Redesigning a minibinder against a MogA/MoaB family protein

Our target was a MogA/MoaB family molybdenum cofactor biosynthesis protein from Methanobrevibacter sp. The site was a largely helical surface, where hydrophobic side chains lay among polar and charged ones, many of them acidic.

The target had this sequence: MKSETAEEHKKESSNDILCGIITLSDSRKSEKLDLSGKYMAEEIETRYTLKSKSLIPDEPEDLINAIEDMISQEIDVILTNGGTGLDTRDITVETVESLFEKRIEGFGELFRAKSFEEIGSAALLSRATAGIYKKTIIFSMPGSPNAVKTALSLIIDELPHFVHHVKK

The starting design was an 81-residue minibinder: NLEELEKEVFKLYLKQYIPINSKGNEADKYIKENEGKETEEVKKAKEIKFKATQAKKLLKSIYEEAIKAIEEEKKEEEAKQ

Predicted starting complex, target first:
Amino acid sequence: MKSETAEEHKKESSNDILCGIITLSDSRKSEKLDLSGKYMAEEIETRYTLKSKSLIPDEPEDLINAIEDMISQEIDVILTNGGTGLDTRDITVETVESLFEKRIEGFGELFRAKSFEEIGSAALLSRATAGIYKKTIIFSMPGSPNAVKTALSLIIDELPHFVHHVKK
Amino acid sequence: NLEELEKEVFKLYLKQYIPINSKGNEADKYIKENEGKETEEVKKAKEIKFKATQAKKLLKSIYEEAIKAIEEEKKEEEAKQ
Repeated sequence: MKSETAEEHKKESSNDILCGIITLSDSRKSEKLDLSGKYMAEEIETRYTLKSKSLIPDEPEDLINAIEDMISQEIDVILTNGGTGLDTRDITVETVESLFEKRIEGFGELFRAKSFEEIGSAALLSRATAGIYKKTIIFSMPGSPNAVKTALSLIIDELPHFVHHVKK
Repeated sequence: NLEELEKEVFKLYLKQYIPINSKGNEADKYIKENEGKETEEVKKAKEIKFKATQAKKLLKSIYEEAIKAIEEEKKEEEAKQ
């Protein structure tokens, strides 16, 4: 009886997770130009609830405020794309890692391993990171459609499980 | 080197900005949830929000001055080479 109830509870909670999407780009000026954000939204909406989607410039304060706003909306998982390169304007990794209470080191590692299978040694330059901030999981990945596809392939089916562990 | 210093200044800025911003947002949420009330708690929350905003402006100004100084030093070093 207890194991059956626990399994039903876990199954029901896996369908209730709330997601947010943040695209960082100085160049993508409108949602029509945000192909990566659109792909992320489509993938999330087939399985979960997309509660908020934002397009912001590559500014650390804007990113911090977008994350805080999504947390105030009780979003469980935030997915960011863009701003992870090596240029001075690429501030996403440094910004989210300054927020993290705990890092999920494996995400970046698996992202680069998977990217290596797809693009070879160019994957050495790919930055991706994940962590926990105020009981919210944040996954940050590069802004190209291919990078988003790769990153989502690693995590999309497991999001409810991750959320369950973070909120325990 | 100067590029490492610039990165460290940025990290320090973020480390200070984040908790101040969080306190301001908490106060702002309380104000919005109690819109129209004139309790001492609302008055205190408005004061906290105001002070957090002032602190963020000062912090940003200091950060920008530090970055400017570092960038000017980098240009002087490049000119000597």

All structures and binding outcomes described here came from computational prediction, and none was measured.

At the start, the binder faced the site mainly with its first helix. Its Phe10 rested on target Pro60, Ile91 and Glu94, its Leu14 on target Ser98, its Tyr17 on target Glu61 and Ile64, and its Ile18 on target Ile64, Ser98 and Leu99. Binder Tyr13, Asn21 and Ser22 formed hydrogen bonds with target Glu61, Asn65 and Lys134, respectively. From the second helix, Lys60 made a salt bridge to target Glu61.

A script chose the substitutions, all of them in the binder. Each mutant was built from, and compared with, the best design so far, which we will call the template.

We begin with p.Tyr17Lys/p.Ile18Val, for which computed binding went down sharply. Both original residues had leaned on target Ile64 from the first helix, and the mutant could not be placed reliably on the target. Trading a ring for a flexible, charged chain while shortening its neighbour probably removed too much hydrophobic surface. The starting design stayed as the template.

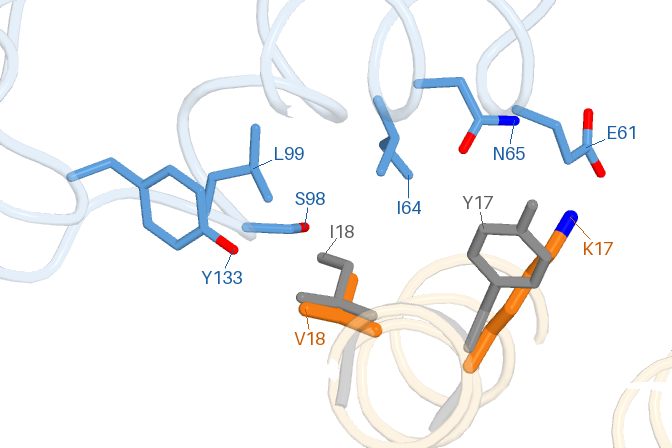
The p.Tyr17Lys/p.Ile18Val mutant is overlaid on the template's pose, with old side chains in gray, new ones in orange, and target residues, including Glu61, Ile64 and Leu99, in blue. The close-ups each come from a single predicted structure, whose polar contacts are dashed; the text counts only contacts that most of the models share.

With p.Leu14Ala/p.Tyr17Gly, the modelled interaction got far weaker. Leu14 had met target Ser98 and Tyr17 had covered target Glu61 and Ile64, but now no dependable binding arrangement emerged. Such small replacements would be expected to leave gaps, and glycine also tends to loosen a helix.

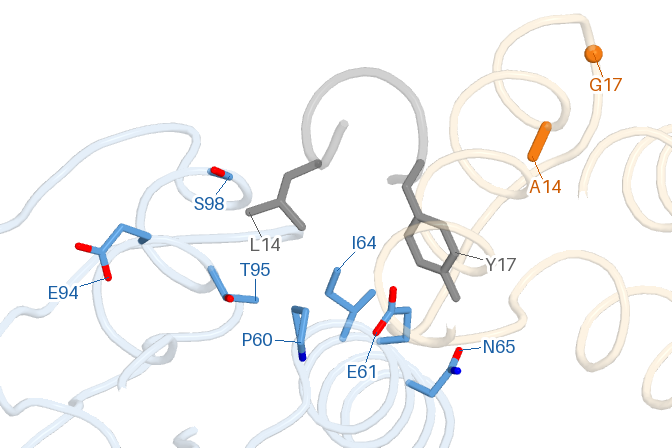
Here p.Leu14Ala/p.Tyr17Gly is laid onto the template's pose beside target Glu61, Ile64 and Ser98.

The mutant p.Leu14Glu/p.Ile18Pro was far inferior by the score. Two hydrophobic residues that had converged on target Ser98 were gone, and the binder's position became uncertain. Glutamate may have been unwelcome near target Glu94, while proline, which cannot donate a backbone hydrogen bond, may have distorted the first helix.

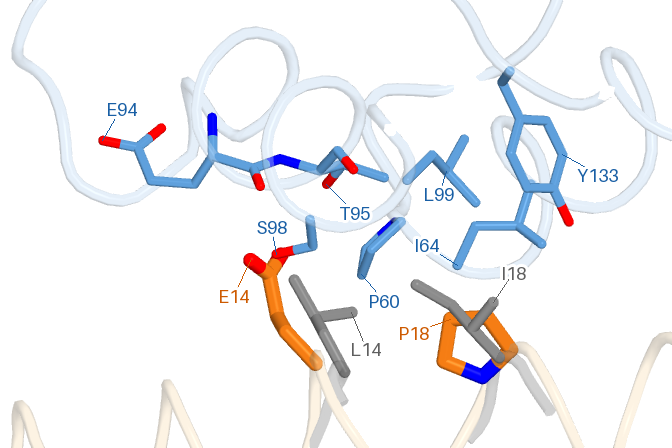
An overlay on the template's pose shows p.Leu14Glu/p.Ile18Pro with target Ile64, Glu94, Ser98 and Leu99.

Next came p.Lys11Leu/p.Glu64Leu, and computed binding went up. In the first helix, Lys11 had made no lasting contact, whereas Leu11 lay against target Glu94, whose side chain offers nonpolar carbons below its charged tip. Binder position 64, in the second helix, had no steady partner before or after. The new packing was a plausible explanation, although neither substitution was tested alone. Both went into the template.

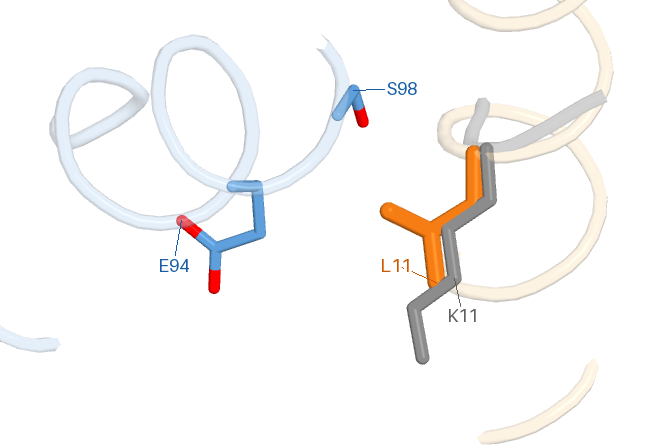
The substitution p.Lys11Leu is shown with target Glu94 and Ser98.

The single mutant p.Leu58Glu was expected to be a stronger binder, and it became the template. Neither leucine nor glutamate engaged the target steadily from this second-helix position. Elsewhere, binder Lys7 gained a salt bridge to target Glu94, so the benefit may have been indirect, but the contacts did not reveal how it arose.

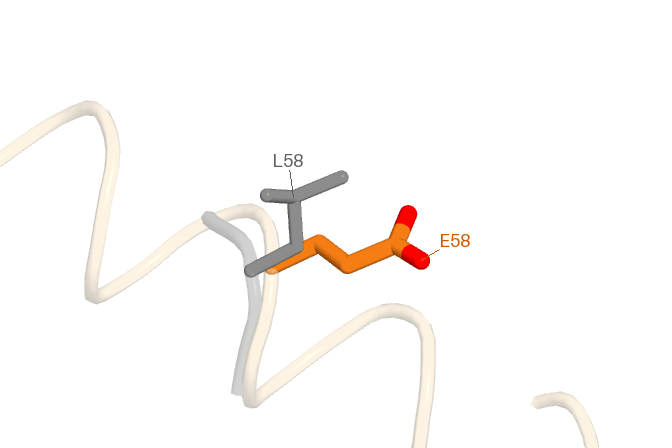
The substitution p.Leu58Glu is shown with no target residue near enough to draw.

For p.Leu14Met/p.Ser22Thr, the modelled interaction got weaker. Where Leu14 had touched target Ser98, the longer methionine also reached target Pro60, Ile64 and Thr95, and binder Lys60 gained packing against target Glu61. However, Thr22 only grazed target Tyr133 and Lys134, without serine's hydrogen bond. Binder Lys7 lost its salt bridge too, and binder Asn25 lost a hydrogen bond that it made to target Asn65 in the template. The extra packing apparently did not repay these polar losses.

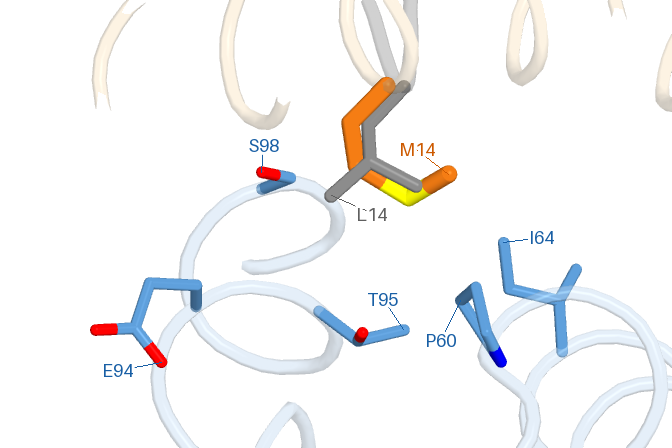
This view shows p.Leu14Met among target Pro60, Ile64, Glu94, Thr95 and Ser98.

Methionine appeared again in p.Leu14Met/p.Ile18Leu, which was far inferior by the score. The template's packing around target Ile64, Ser98 and Leu99 gave way to an uncertain placement. Both substitutions kept hydrophobic character, which suggested that shape mattered as well. Leucine branches farther from the backbone than isoleucine and may have fitted poorly, but its effect was not isolated.

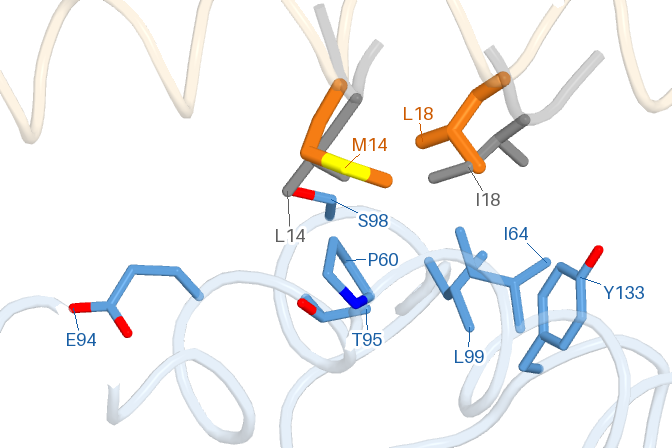
The pair p.Leu14Met/p.Ile18Leu appears with target Pro60, Ile64, Thr95, Ser98 and Leu99.

With p.Leu14Asn/p.Asn21Phe, computed binding went down a long way. Leu14 had sat against target Ser98 and Asn21 had hydrogen-bonded to target Asn65, while the mutant found no convincing position. A packing residue had turned polar and a polar one had become a bulky ring, and either mismatch could have been responsible.

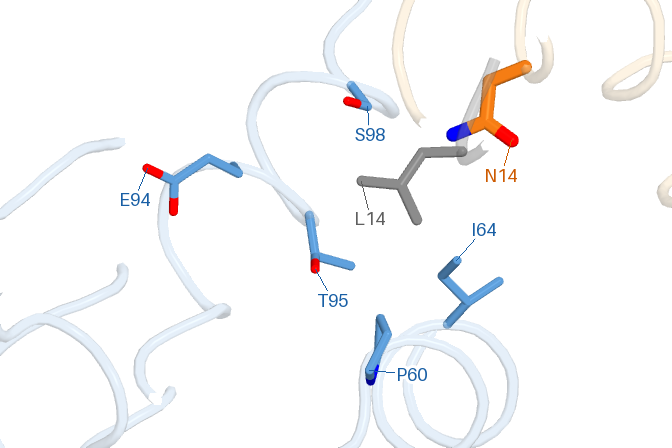
The substitution p.Leu14Asn is superimposed on the template's pose near target Glu94, Thr95 and Ser98.

On its own, p.Ser22Lys made the modelled interaction much weaker. Serine's hydrogen bond to target Lys134 disappeared, and the new lysine found no stable partner. Repulsion between the two positive side chains was a likely contributor.

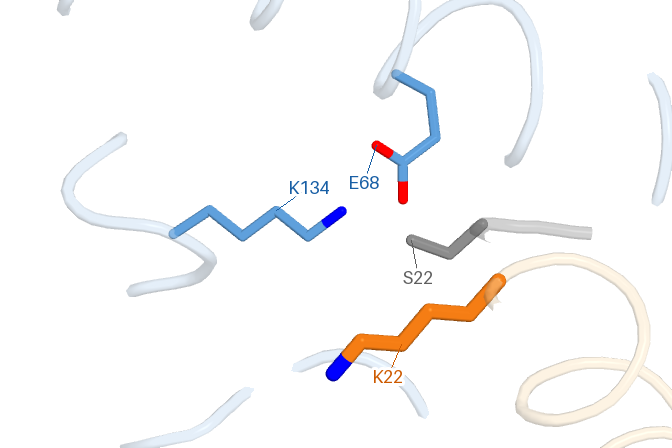
The substitution p.Ser22Lys is drawn with target Glu68 and Lys134.

Then came p.Ser22Glu/p.Asn25Arg, which was superior by the score. Glu22 replaced the hydrogen bond to target Lys134 with a salt bridge. One helical turn along, Arg25 kept asparagine's hydrogen bond to target Asn65, while also lying against target Glu68 and forming a salt bridge with target Asp69. Binder Tyr17 gained a hydrogen bond to target Asn65 as well. Matching charges probably helped, though the credit belonged to the pair, and both were carried into the template.

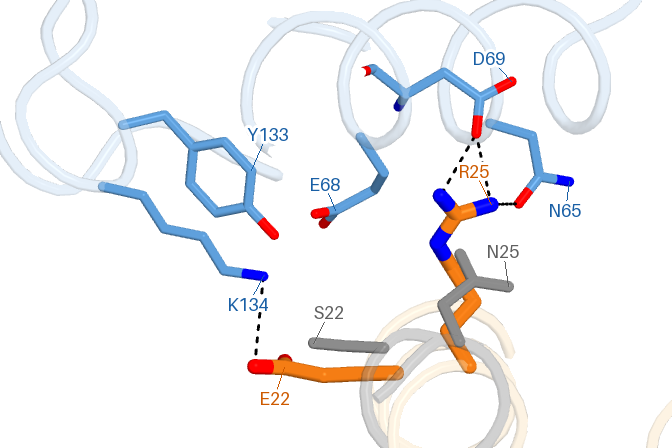
The pair p.Ser22Glu/p.Asn25Arg is shown with target Asn65, Glu68, Asp69 and Lys134.

The mutant p.Arg25Pro was expected to be a far weaker binder. Arginine had engaged target Asn65, Glu68 and Asp69, and with proline the complex could not be modelled with confidence. Proline lacks arginine's reach and charge, and it may also have disrupted the helix.

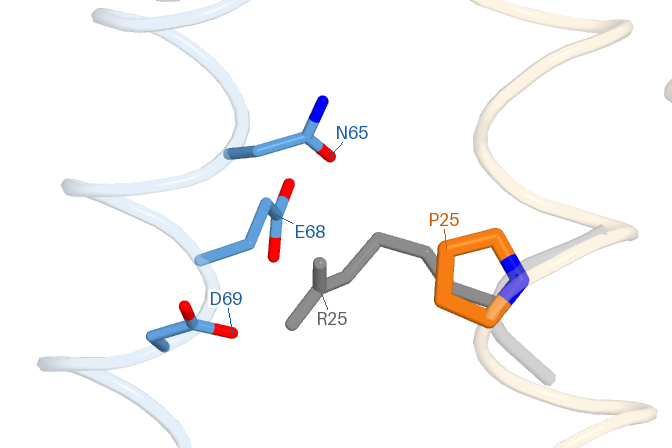
Here p.Arg25Pro is placed on the template's pose beside target Asn65, Glu68 and Asp69.

When p.Arg25Asn/p.Glu58Leu restored two starting residues, computed binding went down steeply. Asn25 merely brushed target Asn65 and Glu68, with no salt bridge to target Asp69, and binder Tyr17 lost its hydrogen bond. Binder position 58 still had no steady contact. The visible losses pointed to the arginine, but Glu58 had helped on its own earlier, so both reversals may have mattered.

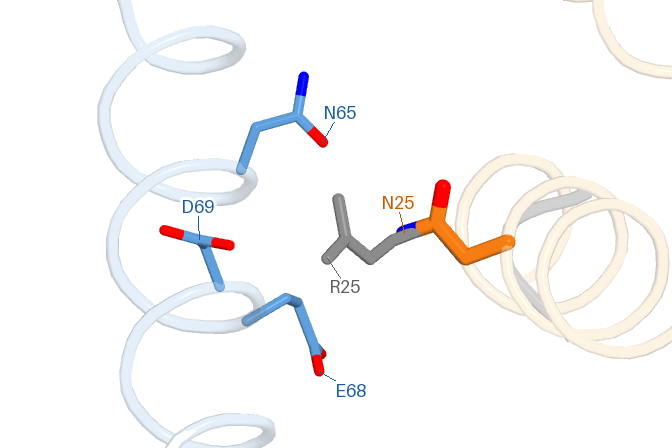
The substitution p.Arg25Asn appears with target Asn65, Glu68 and Asp69.

For p.Tyr17Arg/p.Ile18Tyr, the modelled interaction got much weaker. The original pair had covered target Ile64 and its neighbours, with Tyr17 also bonding to target Asn65, and the mutant had no trustworthy placement. Arginine might seem suited to nearby target Glu61, but it probably replaced the ring's packing poorly, and tyrosine may have been too large for binder position 18.

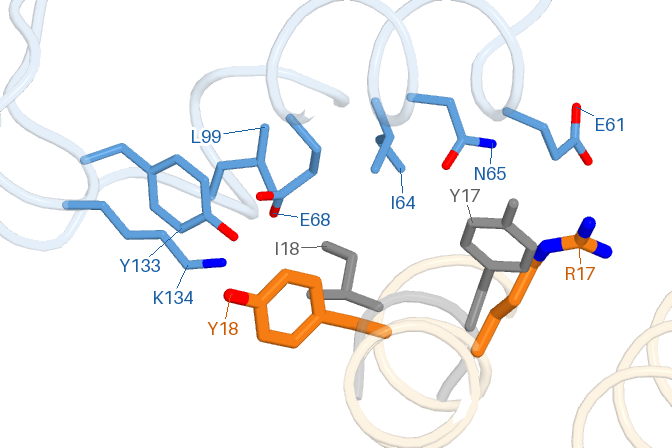
The pair p.Tyr17Arg/p.Ile18Tyr is overlaid on the template's pose near target Glu61, Ile64, Asn65 and Leu99.

With p.Glu6Gln/p.Glu71Asn, computed binding was essentially unchanged. Binder position 6 only skimmed target Thr88 as either residue, and position 71, in the second helix, had no persistent contact in either form. These peripheral charges seemed to matter little, and the template was kept.

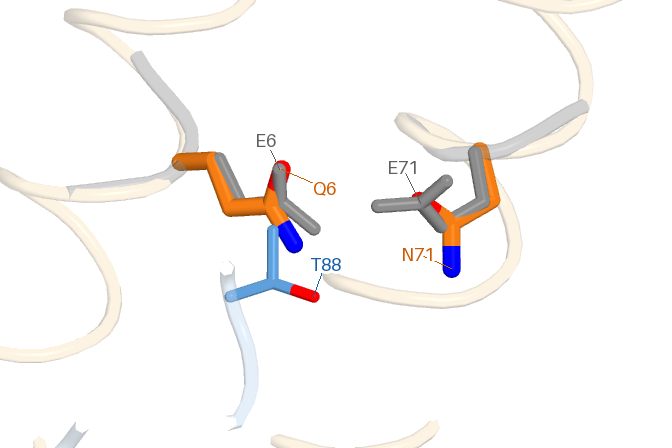
This view shows p.Glu6Gln/p.Glu71Asn with target Thr88.

The mutant p.Lys7Glu/p.Arg25Asn was far inferior by the score. Lys7 had both packed against target Glu94 and formed a salt bridge with it, whereas Glu7 brought a like charge close. Asn25 retained only a glancing contact with target Glu68, and binder Tyr17 again lost its hydrogen bond to target Asn65. Spoiling the charge pairing at both ends of the interface probably explained the result.

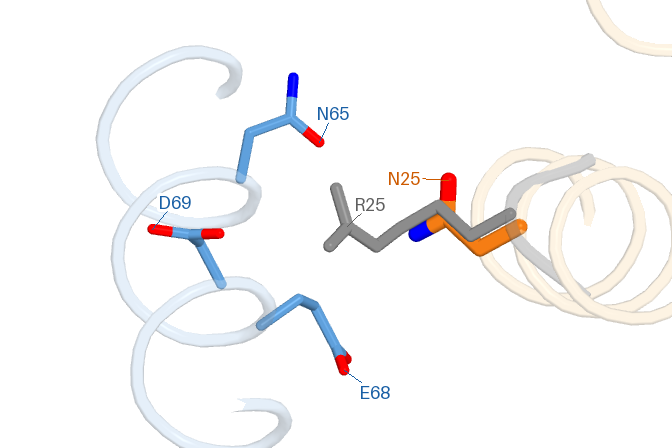
The substitution p.Arg25Asn is drawn beside target Asn65, Glu68 and Asp69.

The best design overall therefore carried p.Lys11Leu/p.Ser22Glu/p.Asn25Arg/p.Leu58Glu/p.Glu64Leu. It was expected to be a far stronger binder than the starting design, and its interface was predicted with confidence.

Its sequence was: NLEELEKEVFLLYLKQYIPINEKGREADKYIKENEGKETEEVKKAKEIKFKATQAKKELKSIYLEAIKAIEEEKKEEEAKQ

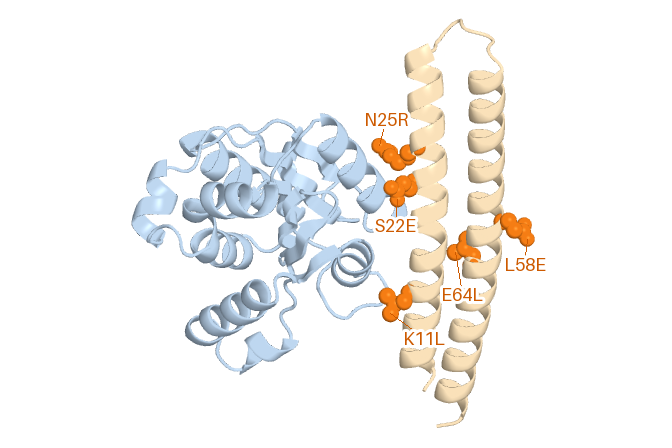
The whole final complex is shown with the target in pale blue, the binder in pale orange, and side chains that differ from the start as orange spheres.

So what did this target want from a binder? The predictions favored a helix with a closely fitted hydrophobic middle. Binder Phe10, Leu11 and Leu14 gathered around target Pro60, Ile91, Glu94, Thr95 and Ser98, while binder Tyr17 and Ile18 together covered target Ile64 and Leu99. Every mutant that altered binder position 14, 17 or 18 lowered computed binding, although each carried two substitutions. Alongside this patch, binder Tyr13 hydrogen-bonded to target Glu61, and binder Tyr17 and Asn21 to target Asn65.

Around that middle, the predictions favored complementary charges: binder Lys7 for target Glu94, Glu22 for target Lys134, the long Arg25 for target Asp69, and Lys60 for target Glu61. They also preferred glutamate to leucine at binder position 58, away from the interface. The roles of binder Phe10, Tyr13 and Lys60 rested on modelled contacts alone, since none was substituted. The changes to avoid, as far as the predictions went, were shrinking, reshaping or charging the central packing residues, putting proline or glycine into the binding helix, and setting a like charge beside target Glu94 or Lys134.